Q: An arginine on a helix, with acidic residues nearby, marks this site on a bacterial YlxR domain-containing protein. The binder is a nanobody, and numbering is sequential along each chain, not by an antibody scheme.

Target: MSKGKKTPLRKCVVTQEMVPKQQLIRIVRNKEGEIFVDETGKKNGRGAYVKSDASVIETARQKNSLAQQLKANVTDDIYEQLLQIVQGKQNG

Starting binder: QLQLVESGGGLVQAGGSLRLSCTASGSVYRQGWFRQGPGKEREFVAVILLRSGATYYVDSVKGRFTISRDNAKNTLYLQMNSLKSEDTAVYYCAAIGPGDPNIFYWGKGTRVTVSS

Co-folded model of the target and the binder:
């Protein structure tokens, strides 16, 4: 790789692409089994990443990709939070 | 058990408009549109979340397509403006009901053909 910024890459659970972390949203399952959207990247637990893109998020919902990766049921409220984050970025 | 009936597809010249409709037979939690173009996988187009009224779109249709809903008629709409040949597809209504949130219900689809 040529000289440049060190940008951590993570795999999007839907597209399987390695993508800069800034373009992803992390969802975490903590030790109590609770599911959170982790906007800071610092919450402890098992993590999954999705691209910050409405089409990717809706594909994840349709294919149940987050539940498969986190080994837990993921409520529609989580998917709504993800979409709200994407919409906030597009407005801002 | 939940049934979705689409209508409004047809042939239209590029730059033209169409309005798709989808009537649901029962309660829905989330309703939206997917499409499948020739030789392509089914892709997301737009969704409306019934609790909040919030709408979301795939980037390629933003500013051109508007999703909306008439709750009294239990009917979802997709207003498609400034149509392009790339919009040619079978458009499917999709919904999640109040039961198992992992079960998607699909309509039979309505064909949209955009000629140049």

How do they meet?

A: That arginine, the target's Arg61, lies against binder residues Pro101 and Phe104. The mostly helical site also offers acidic Glu58, Asp76 and Glu80, and a patch around Leu83 and Gln87. All structures and binding effects here are computed, not measured.

Q: What's the binding verdict on methionine in place of the binder's Arg30?

A: Unfavorable: predicted binding is far weaker. Arg30 forms salt bridges with the target's Glu58 and Asp76, despite lying near the like charge of Arg61. Neutral methionine cannot form them, which may be why no reliable pose emerges. The starting design remains the baseline.

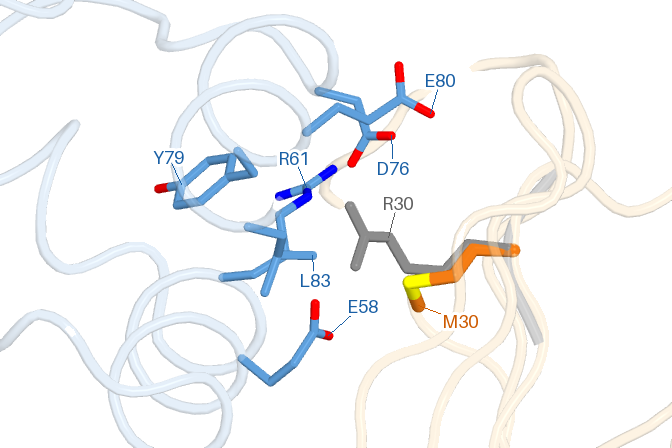
Methionine (orange) in place of Arg30 (gray), overlaid on the earlier pose, with target residues (blue) including Glu58, Arg61 and Asp76. The close-ups each come from a single predicted structure, whose polar contacts are dashed; the text counts only contacts that most of the models share.

Q: Would tyrosine in place of the binder's Phe104 be preferred over the baseline?

A: Yes, it is predicted to bind better. Phenylalanine rests against the target's Arg61 and Gln62. Tyrosine keeps the Gln62 contact and hydrogen-bonds to Arg61, so its added hydroxyl seems to suit this polar spot. The binder's Arg30 also gains packing against Arg61. Tyr104 joins the baseline.

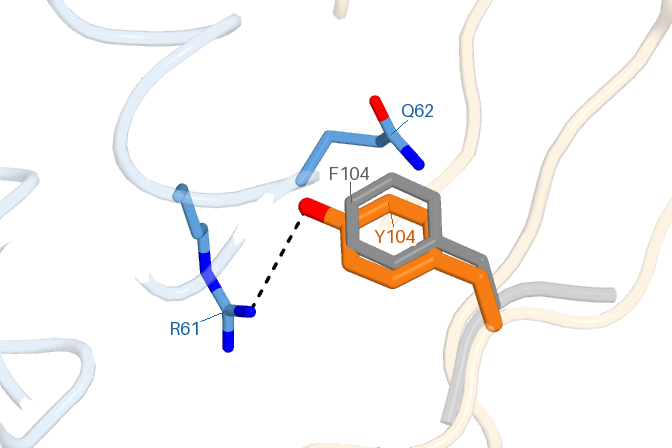
Tyrosine in place of Phe104, beside target Arg61 and Gln62.

Q: Would you expect threonine in place of Pro101 to loosen the binder's hold?

A: Yes, the modelled hold loosens greatly. The backbone of Pro101 hydrogen-bonds to the target's Arg61, while the threonine design cannot be placed with confidence. Proline's rigid ring may shape the binder's third variable loop for that bond, and it stays.

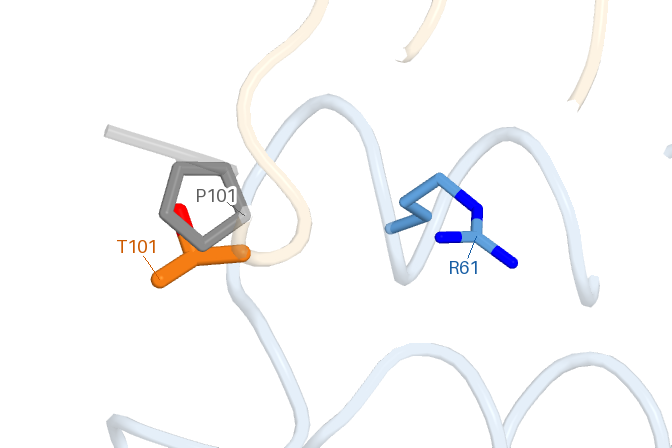
Threonine in place of Pro101, beside target Arg61.

Q: Quick check on valine in place of the binder's Ile96: gain, loss, or wash?

A: A predicted gain, and Val96 is carried forward. Isoleucine packs against the target's Arg61, whereas the shorter valine only grazes it, and the binder's Arg30 loses its bridge to Asp76. These reduced contacts do not explain the improvement.

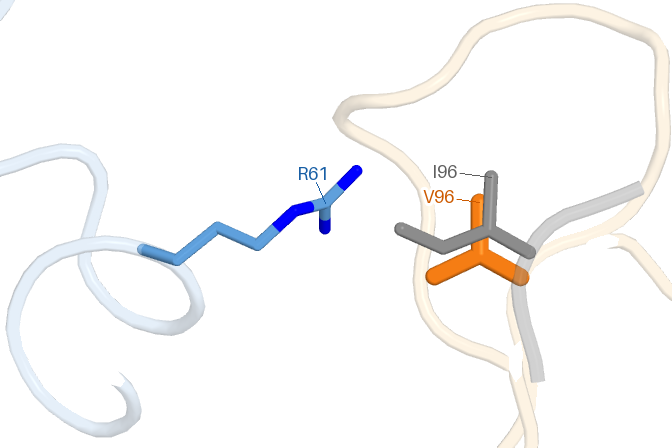
Valine in place of Ile96, beside target Arg61.

Q: What's the verdict on histidine in place of the binder's Tyr56?

A: Unfavorable: computed binding is much weaker. Tyrosine lies against the target's Leu83 and Gln87, and with histidine no dependable pose is found. The smaller, more polar ring probably covers that patch less well. Tyr56 stays.

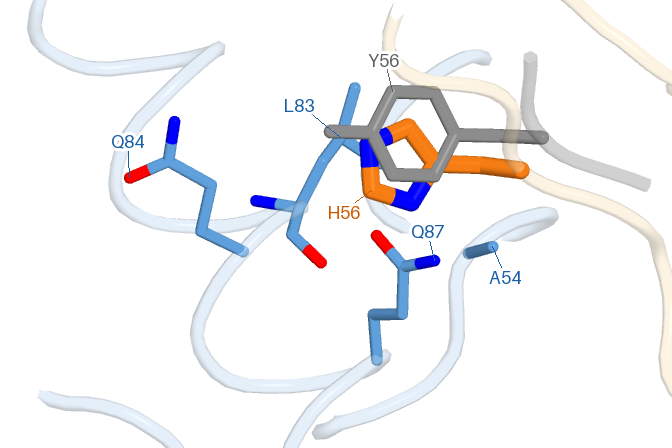
Histidine in place of Tyr56, with target Ala54, Leu83, Gln84 and Gln87.

Q: Would a binder with glycine in place of Asn102 and glutamate in place of Tyr104 be preferred?

A: No, the baseline is predicted to bind better. Asn102 only brushes the target's Asn64 and Asn73, while glycine makes a backbone hydrogen bond to Asp76. Glutamate trades tyrosine's hydrogen bond and packing for a salt bridge with Arg61. The binder also loses Val47's contact with Glu58 and Pro101's bond to Arg61. This design alone cannot separate the two changes, and neither is kept.

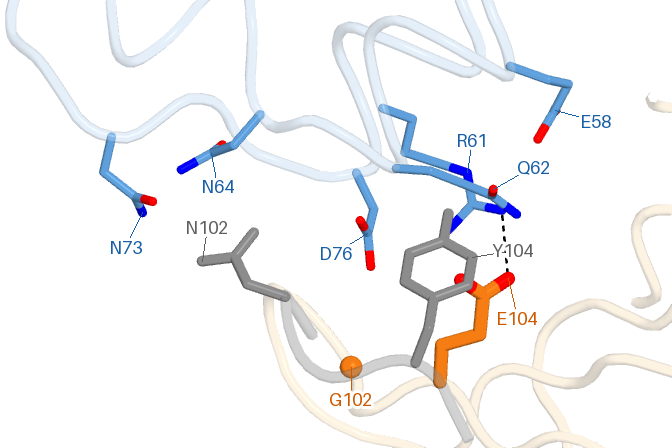
Glycine in place of Asn102 and glutamate in place of Tyr104, with target residues including Arg61, Gln62 and Asp76.

Q: Now that the binder carries Val96, would threonine in place of Pro101 loosen its hold?

A: Yes, again by a large predicted margin. Threonine makes no lasting contact, and the target's Arg61 loses its hydrogen bonds to both position 101 and Tyr104. The binder's Asn102 picks up bonds to Arg61 and the Val74 backbone, and Arg30 regains Asp76, but these apparently cannot replace the arrangement proline supports.

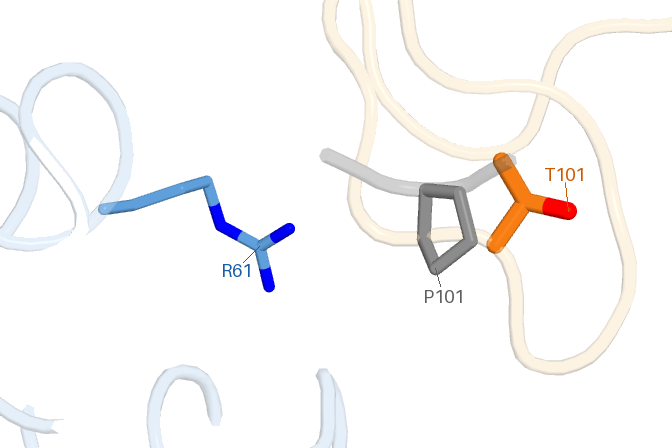
Threonine in place of Pro101, with target Arg61.

Q: Glutamate in place of the binder's Tyr104, by itself: gain, loss, or wash?

A: A large computed loss. Glutamate forms a salt bridge with the target's Arg61 and a hydrogen bond with Gln62, but the ring's packing is gone. So are the links from binder Glu41 to Lys63, Val47 to Glu58 and Pro101 to Arg61. Matching charge seems a poor substitute for the ring, and the milder loss of the earlier pair suggests that Gly102 softens the damage.

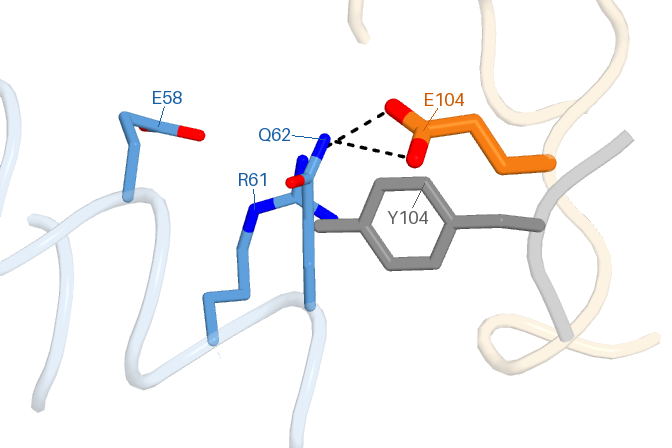
Glutamate in place of Tyr104, with target Glu58, Arg61 and Gln62.

Q: How does binding fare with tyrosine in place of the binder's Arg30?

A: Poorly: it is predicted to be far weaker. In this baseline, arginine pairs with the target's Glu58 and lies along Arg61. The tyrosine design has no trustworthy pose. As with methionine, a large neutral side chain appears unable to stand in for the positive charge.

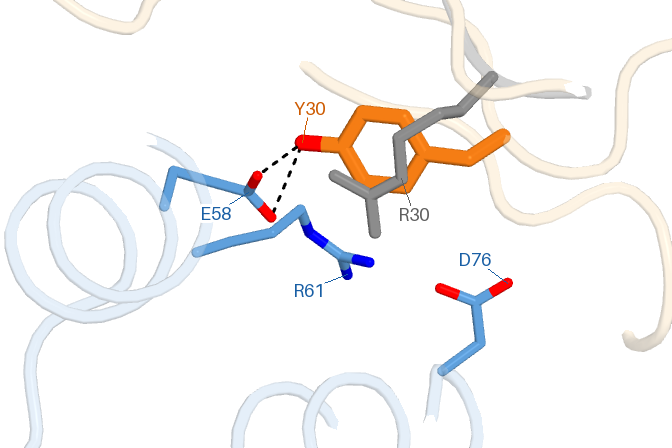
Tyrosine in place of Arg30, with target Glu58, Arg61 and Asp76.

Q: Would threonine in place of the binder's Val28 be preferred over the baseline?

A: No; predicted binding is about the same. Neither of these similarly sized residues steadily touches the target, which probably explains the indifference, although the binder's Glu41 loses its salt bridge with Lys63. Val28 stays.

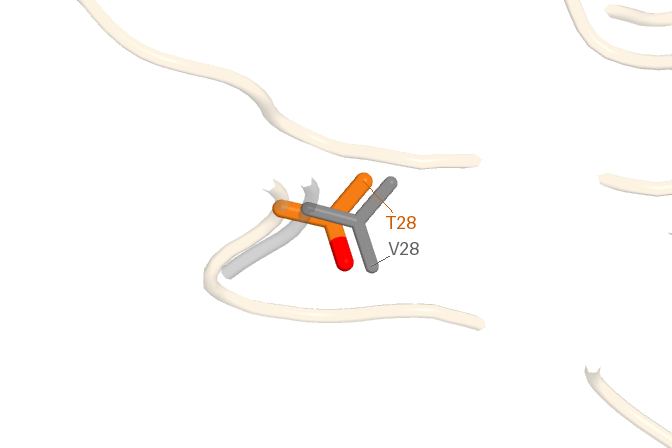
Threonine in place of Val28, with no target residue close enough to draw.

Q: Would you expect arginine in place of Tyr29 to loosen the binder's hold?

A: Yes, the modelled hold loosens. Tyrosine rests on the target's Asp76, and arginine turns that contact into a salt bridge. Pairing charges means pulling them partly out of water, so the bridge may be worth less than the ring's packing. Tyr29 stays.

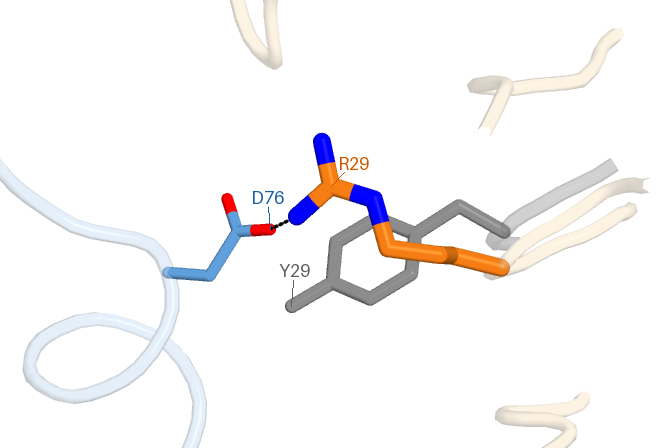
Arginine in place of Tyr29, beside target Asp76.

Q: Phenylalanine in place of the binder's Tyr56: gain, loss, or wash?

A: A large predicted loss. Phenylalanine still meets the target's Leu83 and Gln87 and adds its Ala54, so local contacts do not explain the drop. Elsewhere, the binder's Leu49 leaves Glu80, Tyr104 switches its hydrogen bond from Arg61 to Glu58, and Arg30 and Pro101 gain contact with Asp76. Removing the hydroxyl may shift how the whole binder sits.

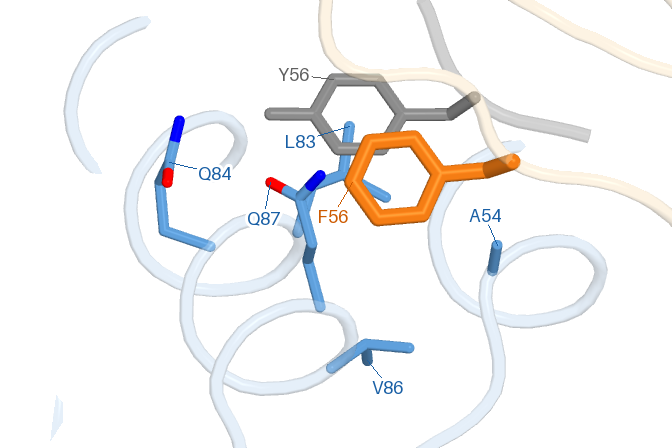
Phenylalanine in place of Tyr56, with target residues including Ala54, Leu83 and Gln87.

Q: What's the verdict on serine in place of the binder's Tyr104?

A: Unfavorable: much weaker binding is expected. Tyrosine hydrogen-bonds to the target's Arg61 and packs against both it and Gln62, while serine hardly reaches Arg61. The hydroxyl seems to need the ring to position it and supply contact surface.

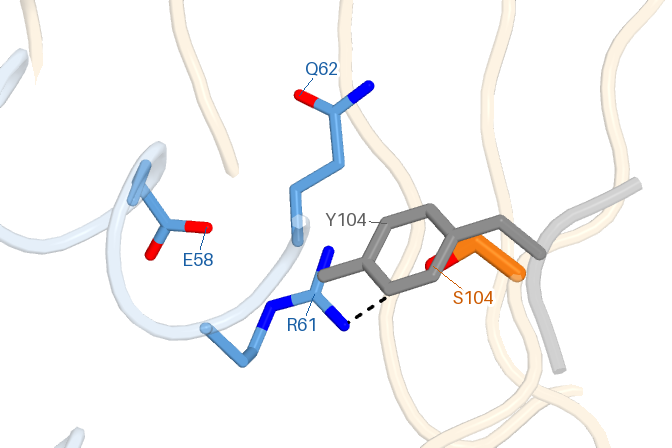
Serine in place of Tyr104, with target Glu58, Arg61 and Gln62.

Q: Would isoleucine in place of the binder's Tyr56 engage the target better?

A: No, the baseline is predicted to bind far better. Tyrosine's fit against the target's Leu83 and Gln87 gives way to an uncertain placement. Isoleucine is hydrophobic but short and branched, suggesting that this patch asks for a particular shape as well as nonpolar surface.

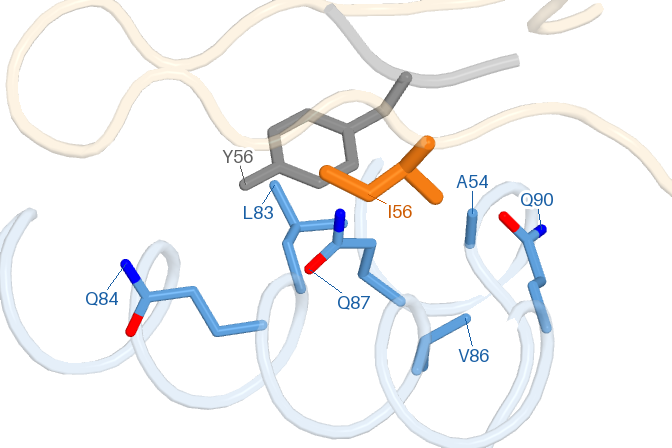
Isoleucine in place of Tyr56, with target residues including Leu83, Gln84 and Gln87.

Q: Would arginine in place of Tyr56, together with asparagine in place of Tyr104, loosen the binder's hold?

A: Yes, the computed hold is far looser. One ring is removed from the target's Leu83 and Gln87, the other from Arg61 and Gln62, and no convincing pose remains. Lost packing is a plausible cause, though the effect cannot be divided between the changes. Both tyrosines stay.

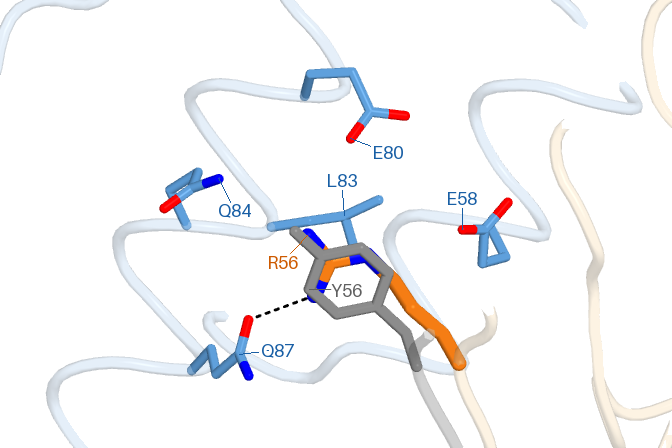
Arginine in place of Tyr56, with target residues including Glu80, Leu83 and Gln87.

Q: Asparagine in place of the binder's Ala54, with serine in place of its Thr55: gain, loss, or wash?

A: A predicted gain, and both enter the baseline. Alanine has no stable contact, whereas asparagine hydrogen-bonds to the target's Glu80, a natural partner for its amide. Position 55 only skims Gln87 either way. The binder's Tyr56 now bonds to and packs against Glu80, and Arg30 regains Asp76, while Phe34, Glu41 and Val47 lose contacts. The bonding around Glu80 may account for the gain, but neither change is tested alone.

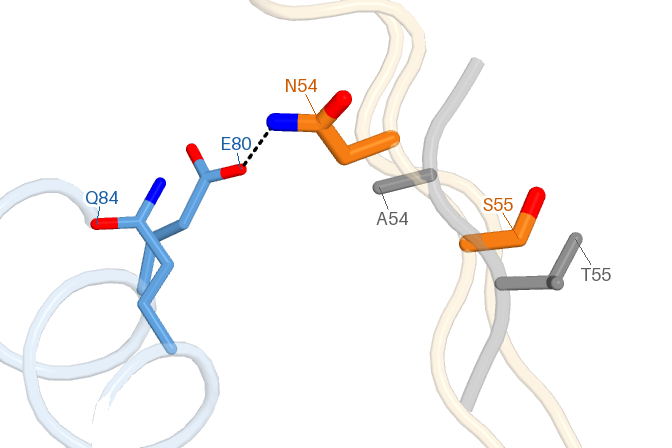
Asparagine in place of Ala54 and serine in place of Thr55, with target Glu80 and Gln84.

Q: What's the verdict on valine in place of the binder's Tyr29, plus histidine in place of Tyr56?

A: Unfavorable: predicted binding is far weaker, and neither is kept. Position 29 now has no steady contact with either side chain. Histidine still touches the target's Leu83 and Gln87, even hydrogen-bonding to the latter, but gives up Glu80 and Gln84. The binder also loses links from Arg30 to Glu58, Ser52 to Glu80 and Asp59 to Gln90. Histidine's earlier result makes it the likelier cause, though valine may contribute.

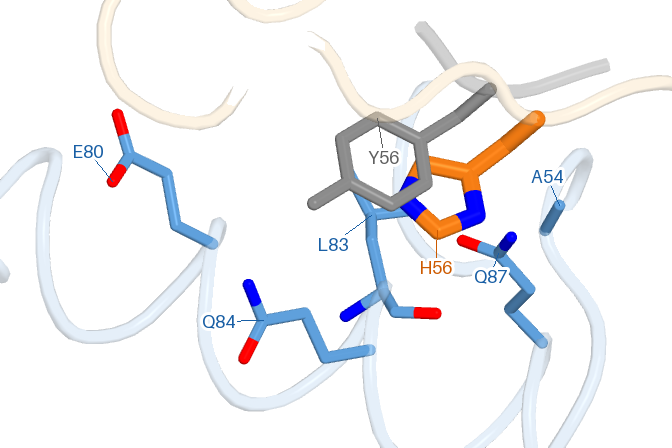
Histidine in place of Tyr56, with target residues including Glu80, Leu83, Gln84 and Gln87.

Q: Which design comes out best overall?

A: The one carrying Asn54, Ser55, Val96 and Tyr104. It is predicted to bind far better than the start, with moderate confidence in the modelled interface.

Final binder: QLQLVESGGGLVQAGGSLRLSCTASGSVYRQGWFRQGPGKEREFVAVILLRSGNSYYVDSVKGRFTISRDNAKNTLYLQMNSLKSEDTAVYYCAAVGPGDPNIYYWGKGTRVTVSS

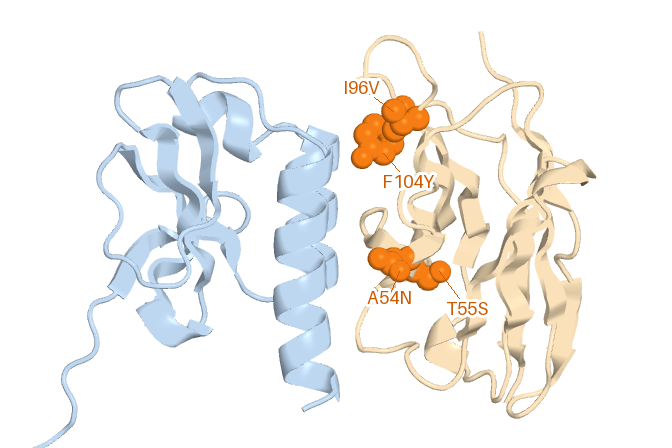
The final complex, target pale blue and binder pale orange, with side chains that differ from the start as orange spheres.

Q: So what does this target want from a binder?

A: The predictions favor surrounding the target's Arg61 with a tyrosine at binder position 104, for packing and a hydrogen bond, and a proline at 101, for the backbone bond. Valine is preferred to isoleucine at 96, for unclear reasons. They favor arginine at 30, facing the target's Glu58 and Asp76, and tyrosine at 56, covering Leu83 and Gln87. Hydrogen-bond donors appear to suit the target's Glu80, which the binder's Ser52, Asn54 and Tyr56 all reach.

They disfavor neutral replacements at 30, threonine at 101, and every substitute tried for tyrosine at 56 or 104, even phenylalanine. They also disfavor trading an aromatic ring for a salt bridge, at both 29 and 104, however well the charges match.